# A nanobody against the helical face of a YCII-related protein

A lone tyrosine is the only aromatic residue in this site on a YCII-related domain-containing protein from Bacteroidota. Around it, a largely helical surface presents alanines, glycine and leucines, along with lysines and glutamates.

Target sequence: MRKTVLLMCLLVGTLTSMAQKSESAKFMFLVHSGKNQMTEMSAQHQKEHIQKVGAYIGGLAKLGKLIDAQPLAMEGELISAKDGQVSQKKLTIANQTIAGYYVVKAKDLEEAIAIAKADPRFEENGWQLEVRPIKQVSGIN

Starting nanobody (VHH): QLQLVESGGGLVQAGGSMRLSCAASRNIGDFYAGWHRQAPGKQRELVAKILRTLTTYADSVKGRFTISRDNTKNTVYLQMNSLKVEDTAVYYCAAQDLETGKLYWGQGTQVTVSS

The structures and binding effects here are model predictions, and experiments might show something different. Numbering runs sequentially along each chain and follows no antibody scheme.

In the starting complex, CDR1 places Tyr32 against the target's Tyr56 and pairs Asp30 with target Lys62. CDR2 lies along the target helix around Ala55, while its own Lys49 forms a salt bridge with target Glu123. CDR3 reaches from target Leu63 to Ala118. Each step makes one mutation in the parent sequence, meaning the best design so far, and is judged against it.

## The loops around target Tyr56

Upon Tyr32Phe, the complex is predicted to form far less readily. In the parent sequence, this CDR1 tyrosine rests against target Tyr56 and Ala118, but with phenylalanine the nanobody cannot be placed reliably. Only the hydroxyl has gone, which suggests a polar role that the ring packing does not reveal.

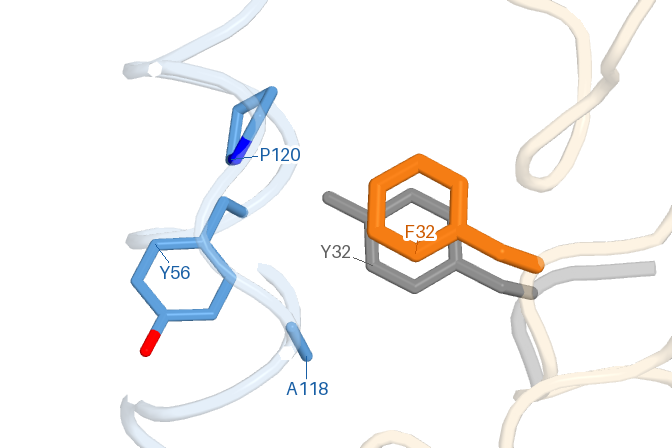
Binder Tyr32Phe near target Tyr56, Ala118 and Pro120, with the old side chain in gray, the new one in orange and target residues in blue. Here and below, any dashes link polar atoms that lie close in one sampled model; the text follows the consensus of the predictions, so the two can differ.

For Thr56Arg, the computed effect on binding is strongly unfavorable. The binder's Thr56, in CDR2, only grazes target Lys52 and Glu123, and the arginine variant has no dependable binding geometry. Arginine could in principle pair with the glutamate, but its bulk, or its charge beside the lysine, may outweigh that opportunity.

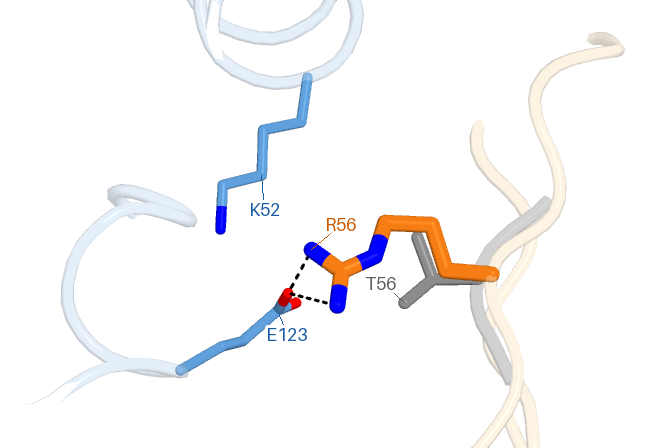
Binder Thr56Arg with target Lys52 and Glu123.

The binder carrying Glu99Arg is predicted to fall far short of the parent sequence. Glu99 in CDR3 makes a backbone hydrogen bond to target Lys65, and no convincing complex emerges once it is replaced. Arginine has the same backbone atoms, so the likelier problem is the reversal of charge next to a lysine.

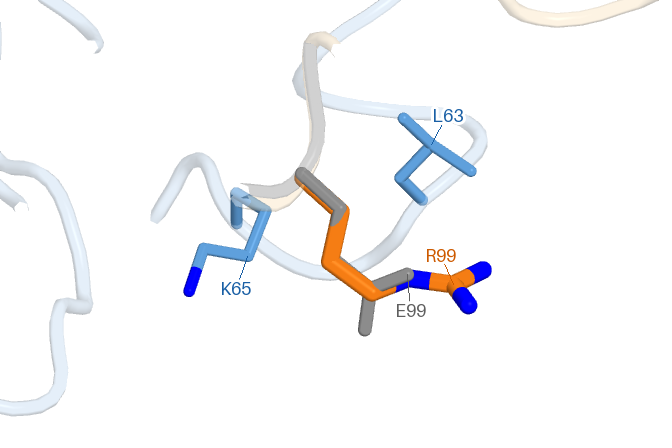
Binder Glu99Arg beside target Leu63 and Lys65.

With Tyr32Leu, the modelled complex forms much less readily. The tyrosine's packing against target Tyr56 and Ala118 gives way to an uncertain placement of the whole binder. Leucine is hydrophobic but has neither ring nor hydroxyl, and together with phenylalanine it suggests that a greasy side chain is not enough here.

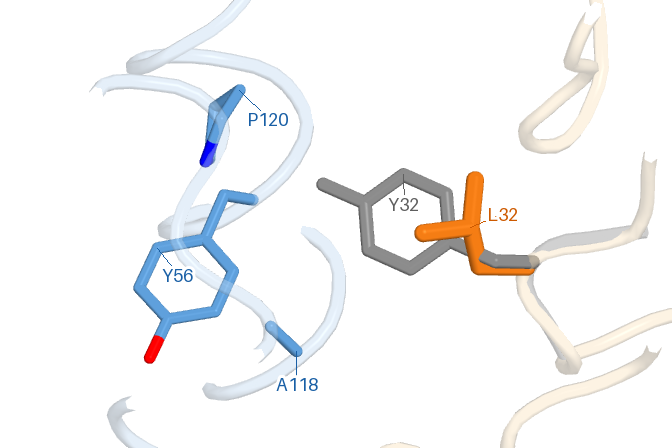
Binder Tyr32Leu laid onto the parent's pose, with target Tyr56, Ala118 and Pro120.

The predicted effect of Leu98His is a large loss of binding. Leu98 in CDR3 sits in a nonpolar patch made by target Tyr56, Gly59, Leu60 and Leu63, where the glycine leaves room against the helix. The histidine variant finds no well-defined position, plausibly because a flat, polar ring fits this hollow poorly. The starting design remains the parent sequence.

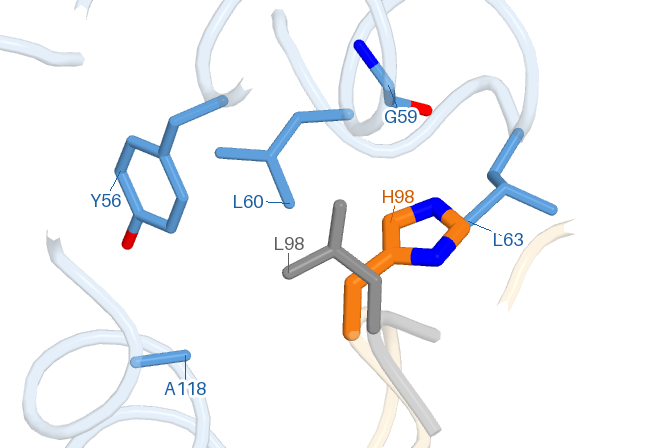
Binder Leu98His laid onto the parent's pose, with target Tyr56, Gly59, Leu60, Leu63 and Ala118.

## CDR2 along the helix and the flank of CDR3

Carrying Leu54Val, the binder outperforms the parent sequence in predicted binding. The CDR2 leucine touches target Gln51, Lys52 and Ala55, and the shorter valine keeps Lys52 and Ala55. Elsewhere, binder Lys49 now packs against its salt-bridge partner, target Glu123. A compact, beta-branched side chain may let the loop settle more comfortably on the helix. Val54 is carried forward.

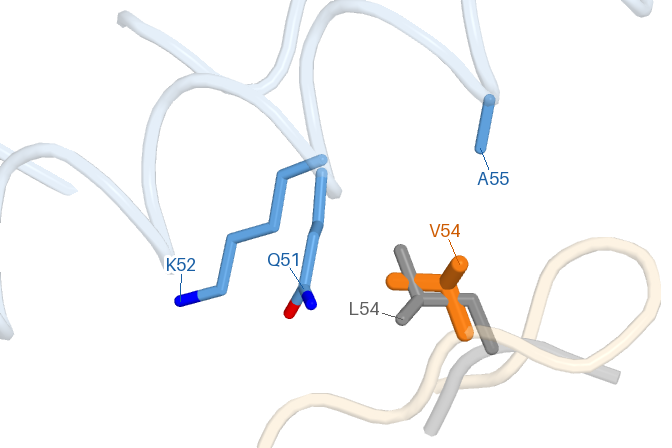
Binder Leu54Val against target Gln51, Lys52 and Ala55.

Upon Gly101Val, the complex is expected to form far less readily. Gly101 in CDR3 just brushes target Ala114 and Ile115, and the valine variant yields no trustworthy arrangement. Such light contact need not mean there is room to fill: a side chain may crowd the helix, or the loop may need a backbone conformation that glycine adopts most easily.

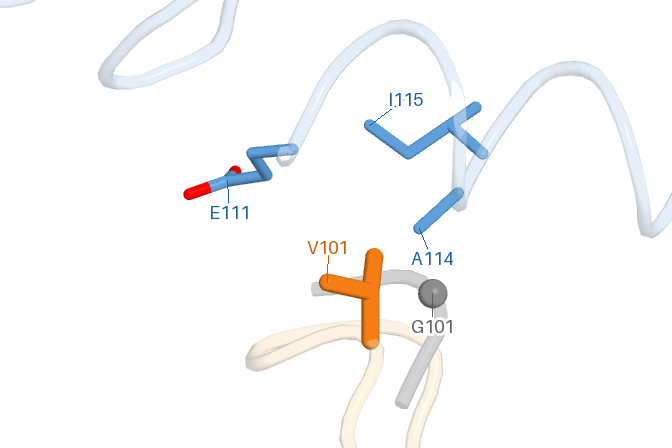
Binder Gly101Val near target Glu111, Ala114 and Ile115.

For Arg52Tyr, the computed effect is strongly favorable. The binder's Arg52, in CDR2, lies against target Gly58 and hydrogen-bonds to its backbone, whereas tyrosine gives up that bond and rests on Gly59. Adjacent glycines leave a flat stretch of helix that should suit an aromatic ring, and removing a positive charge near target Lys62 may also help. Tyr52 joins Val54 in the parent sequence.

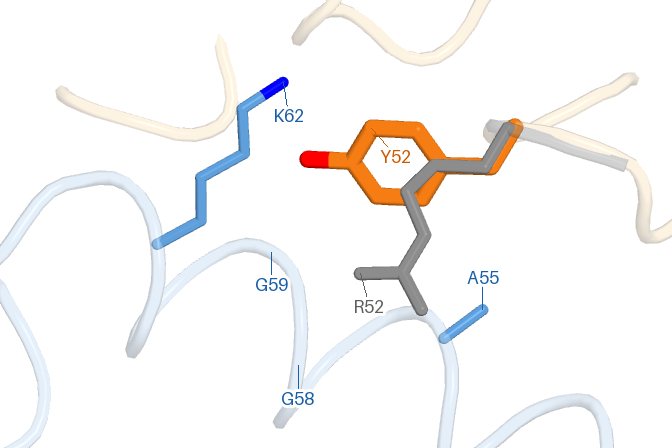
Binder Arg52Tyr with target Ala55, Gly58, Gly59 and Lys62.

The Leu51Met variant is predicted to bind far more weakly than this new parent. Either side chain at this CDR2 position contacts target Ala55, so the visible losses lie elsewhere. Binder Tyr32 loses a hydrogen bond that it makes in the parent to the backbone of target Ala118, and binder Lys49 no longer packs against Glu123. The longer methionine may shift how the nanobody sits.

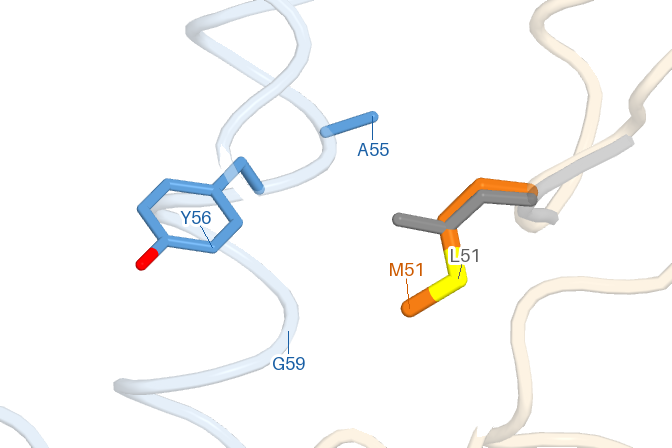
Binder Leu51Met beside target Ala55, Tyr56 and Gly59.

## CDR3 between target Leu60 and Ala118

With Leu98Thr, the modelled complex forms much less readily. The leucine still lies among target Tyr56, Gly59, Leu60 and Leu63, while the threonine variant cannot be positioned with any certainty. Threonine is shorter and brings a hydroxyl, so it probably covers less of the patch and is costlier to take out of water.

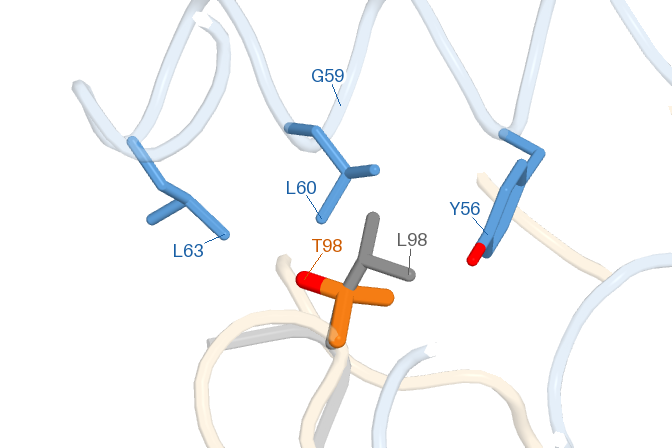
Binder Leu98Thr laid onto the parent's pose, with target Tyr56, Gly59, Leu60 and Leu63.

The next step, Leu98Ser, is also strongly unfavorable for predicted binding. Serine offers almost nothing to replace the leucine's contact with target Tyr56 and the nearby leucines, and again no reliable complex results. Histidine, threonine and serine differ in size but are all polar, which points to a need for nonpolar bulk.

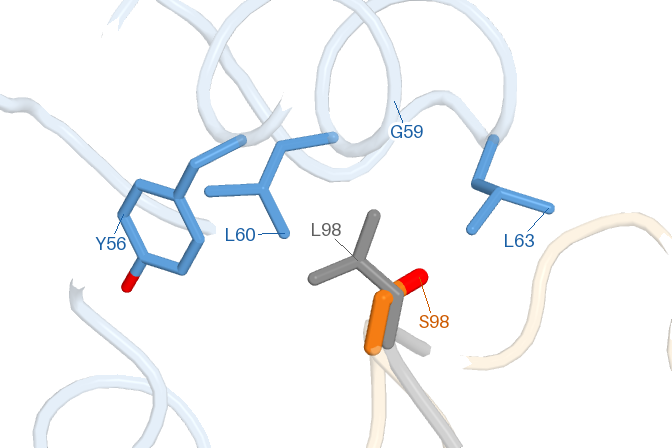
Binder Leu98Ser overlaid on the parent's pose among target Tyr56, Gly59, Leu60 and Leu63.

The binder carrying Gln96Leu roughly matches the parent sequence in computed binding. Leucine leans on target Ala118 as the CDR3 glutamine does, so the amide appears dispensable. Binder Tyr32 loses its hydrogen bond to the Ala118 backbone, with little net consequence. There is no clear gain, and Gln96 stays.

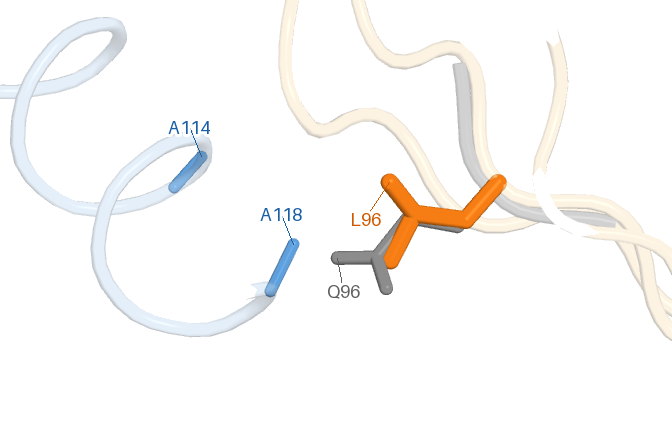
Binder Gln96Leu with target Ala114 and Ala118.

Upon Gly101Ile, the complex is predicted to form far less readily. Isoleucine does pack against target Ala114 and Ile115, which glycine hardly reaches, but binder Tyr32 and Gln96 both lose their packing on target Ala118. The new side chain seems to act as a wedge, gaining local contact while lifting its neighbors away.

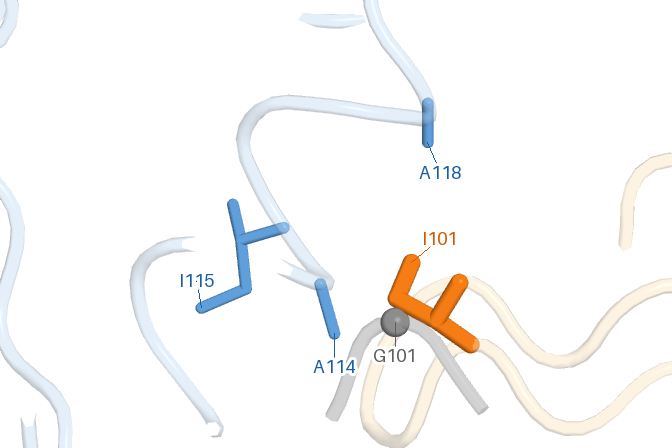
Binder Gly101Ile with target Ala114, Ile115 and Ala118.

For Gln96Asn, the modelled effect on binding is about neutral. One methylene shorter than glutamine, asparagine only skims target Ala118, and the hydrogen bond from binder Tyr32 to that residue again disappears. Gln96 is retained, though the position looks tolerant. Since both of its replacements shed this bond at little cost, the bond alone is unlikely to explain the Tyr32Phe result.

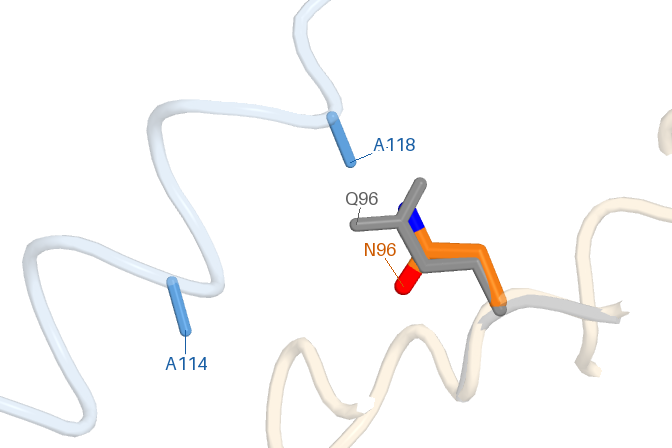
Binder Gln96Asn near target Ala114 and Ala118.

## The edges near target Ile115 and Gln51

Carrying Gly101Asp, the binder is expected to perform far worse than the parent sequence. The glycine's faint contact with target Ala114 and Ile115 gives way to a poorly defined complex. Aspartate would put a carboxylate by those nonpolar residues and near target Glu111, which may add to the difficulty of fitting any side chain here.

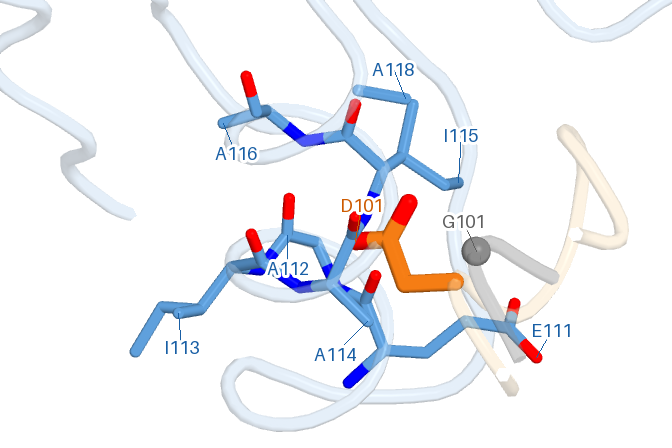
Binder Gly101Asp laid onto the parent's pose, with target residues including Glu111, Ala114, Ile115 and Ala118.

With Val54Phe, the computed complex forms less readily. In the current parent, binder Val54 contacts target Gln51 as well as Lys52 and Ala55. Phenylalanine keeps Gln51 and Ala55 but loses the packing on Lys52, although binder Thr55 gains a backbone hydrogen bond to that lysine. Valine has now ranked above both leucine and phenylalanine, consistent with a preference for something compact.

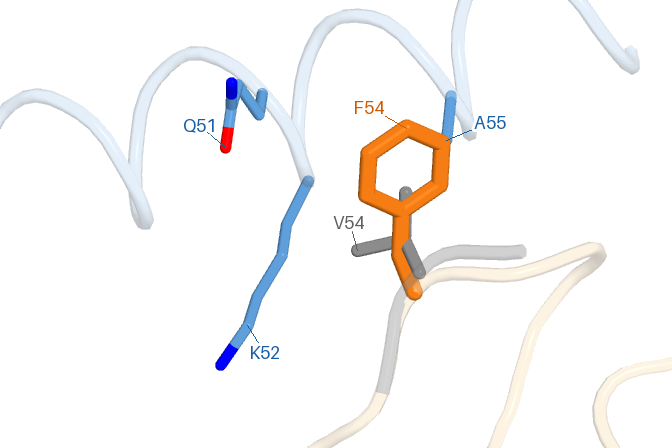
Binder Val54Phe against target Gln51, Lys52 and Ala55.

The predicted effect of Gly101Glu is strongly unfavorable. Where glycine sits lightly by target Ala114 and Ile115, glutamate leaves the binder without a credible placement. Repulsion from target Glu110 and Glu111 could contribute, but uncharged valine and isoleucine also fare badly, so limited space or backbone geometry is the better common explanation.

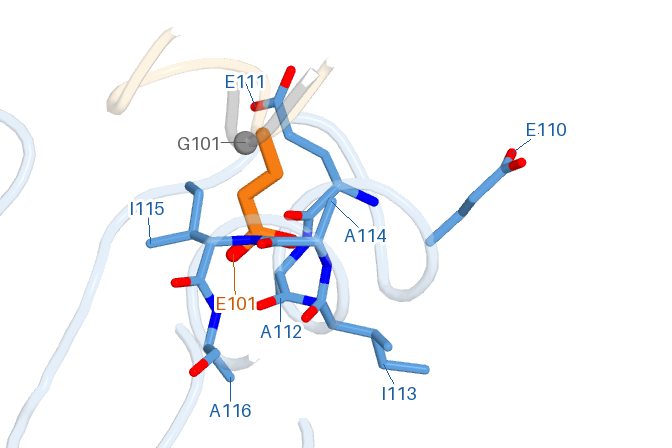
Binder Gly101Glu laid onto the parent's pose, with target residues Glu110 through Ala116.

## The interface as a whole

The best design of the series carries Leu54Val and Arg52Tyr. It ranks far above the start in predicted binding, and its interface is modelled with confidence.

Final sequence: QLQLVESGGGLVQAGGSMRLSCAASRNIGDFYAGWHRQAPGKQRELVAKILYTVTTYADSVKGRFTISRDNTKNTVYLQMNSLKVEDTAVYYCAAQDLETGKLYWGQGTQVTVSS

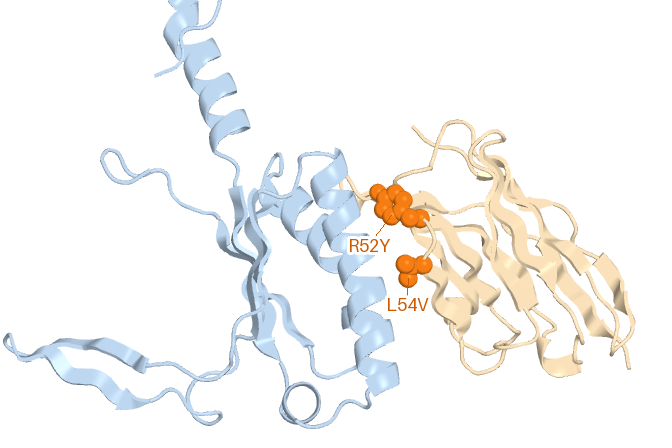
The whole final complex, with the target in pale blue, the binder in pale orange, and binder Tyr52 and Val54 as orange spheres.

The predictions favor a binder that fits closely against the small residues of these helices. In CDR2, that means tyrosine at position 52 over target Gly59, a compact valine at 54 against Gln51, Lys52 and Ala55, and leucine in preference to methionine at 51. They also favor the nonpolar bulk of binder Leu98 in the patch by target Tyr56, a full tyrosine at 32 against target Ala118, and glycine at 101. Binder position 96 is more forgiving, accepting glutamine, leucine or asparagine.

Around this core, binder Asp30 and Lys49 form salt bridges with target Lys62 and Glu123, and binder Thr100 rests on target Glu111, although no step tests them directly. Binder Thr56 and Glu99 lie against target Lys52 and Lys65, and both are preferred to arginine. On these predictions, the things to avoid are positive charge beside those lysines, polar residues at 98, loss of the tyrosine hydroxyl at 32, extra length or bulk at 51 and 54, and a side chain at 101.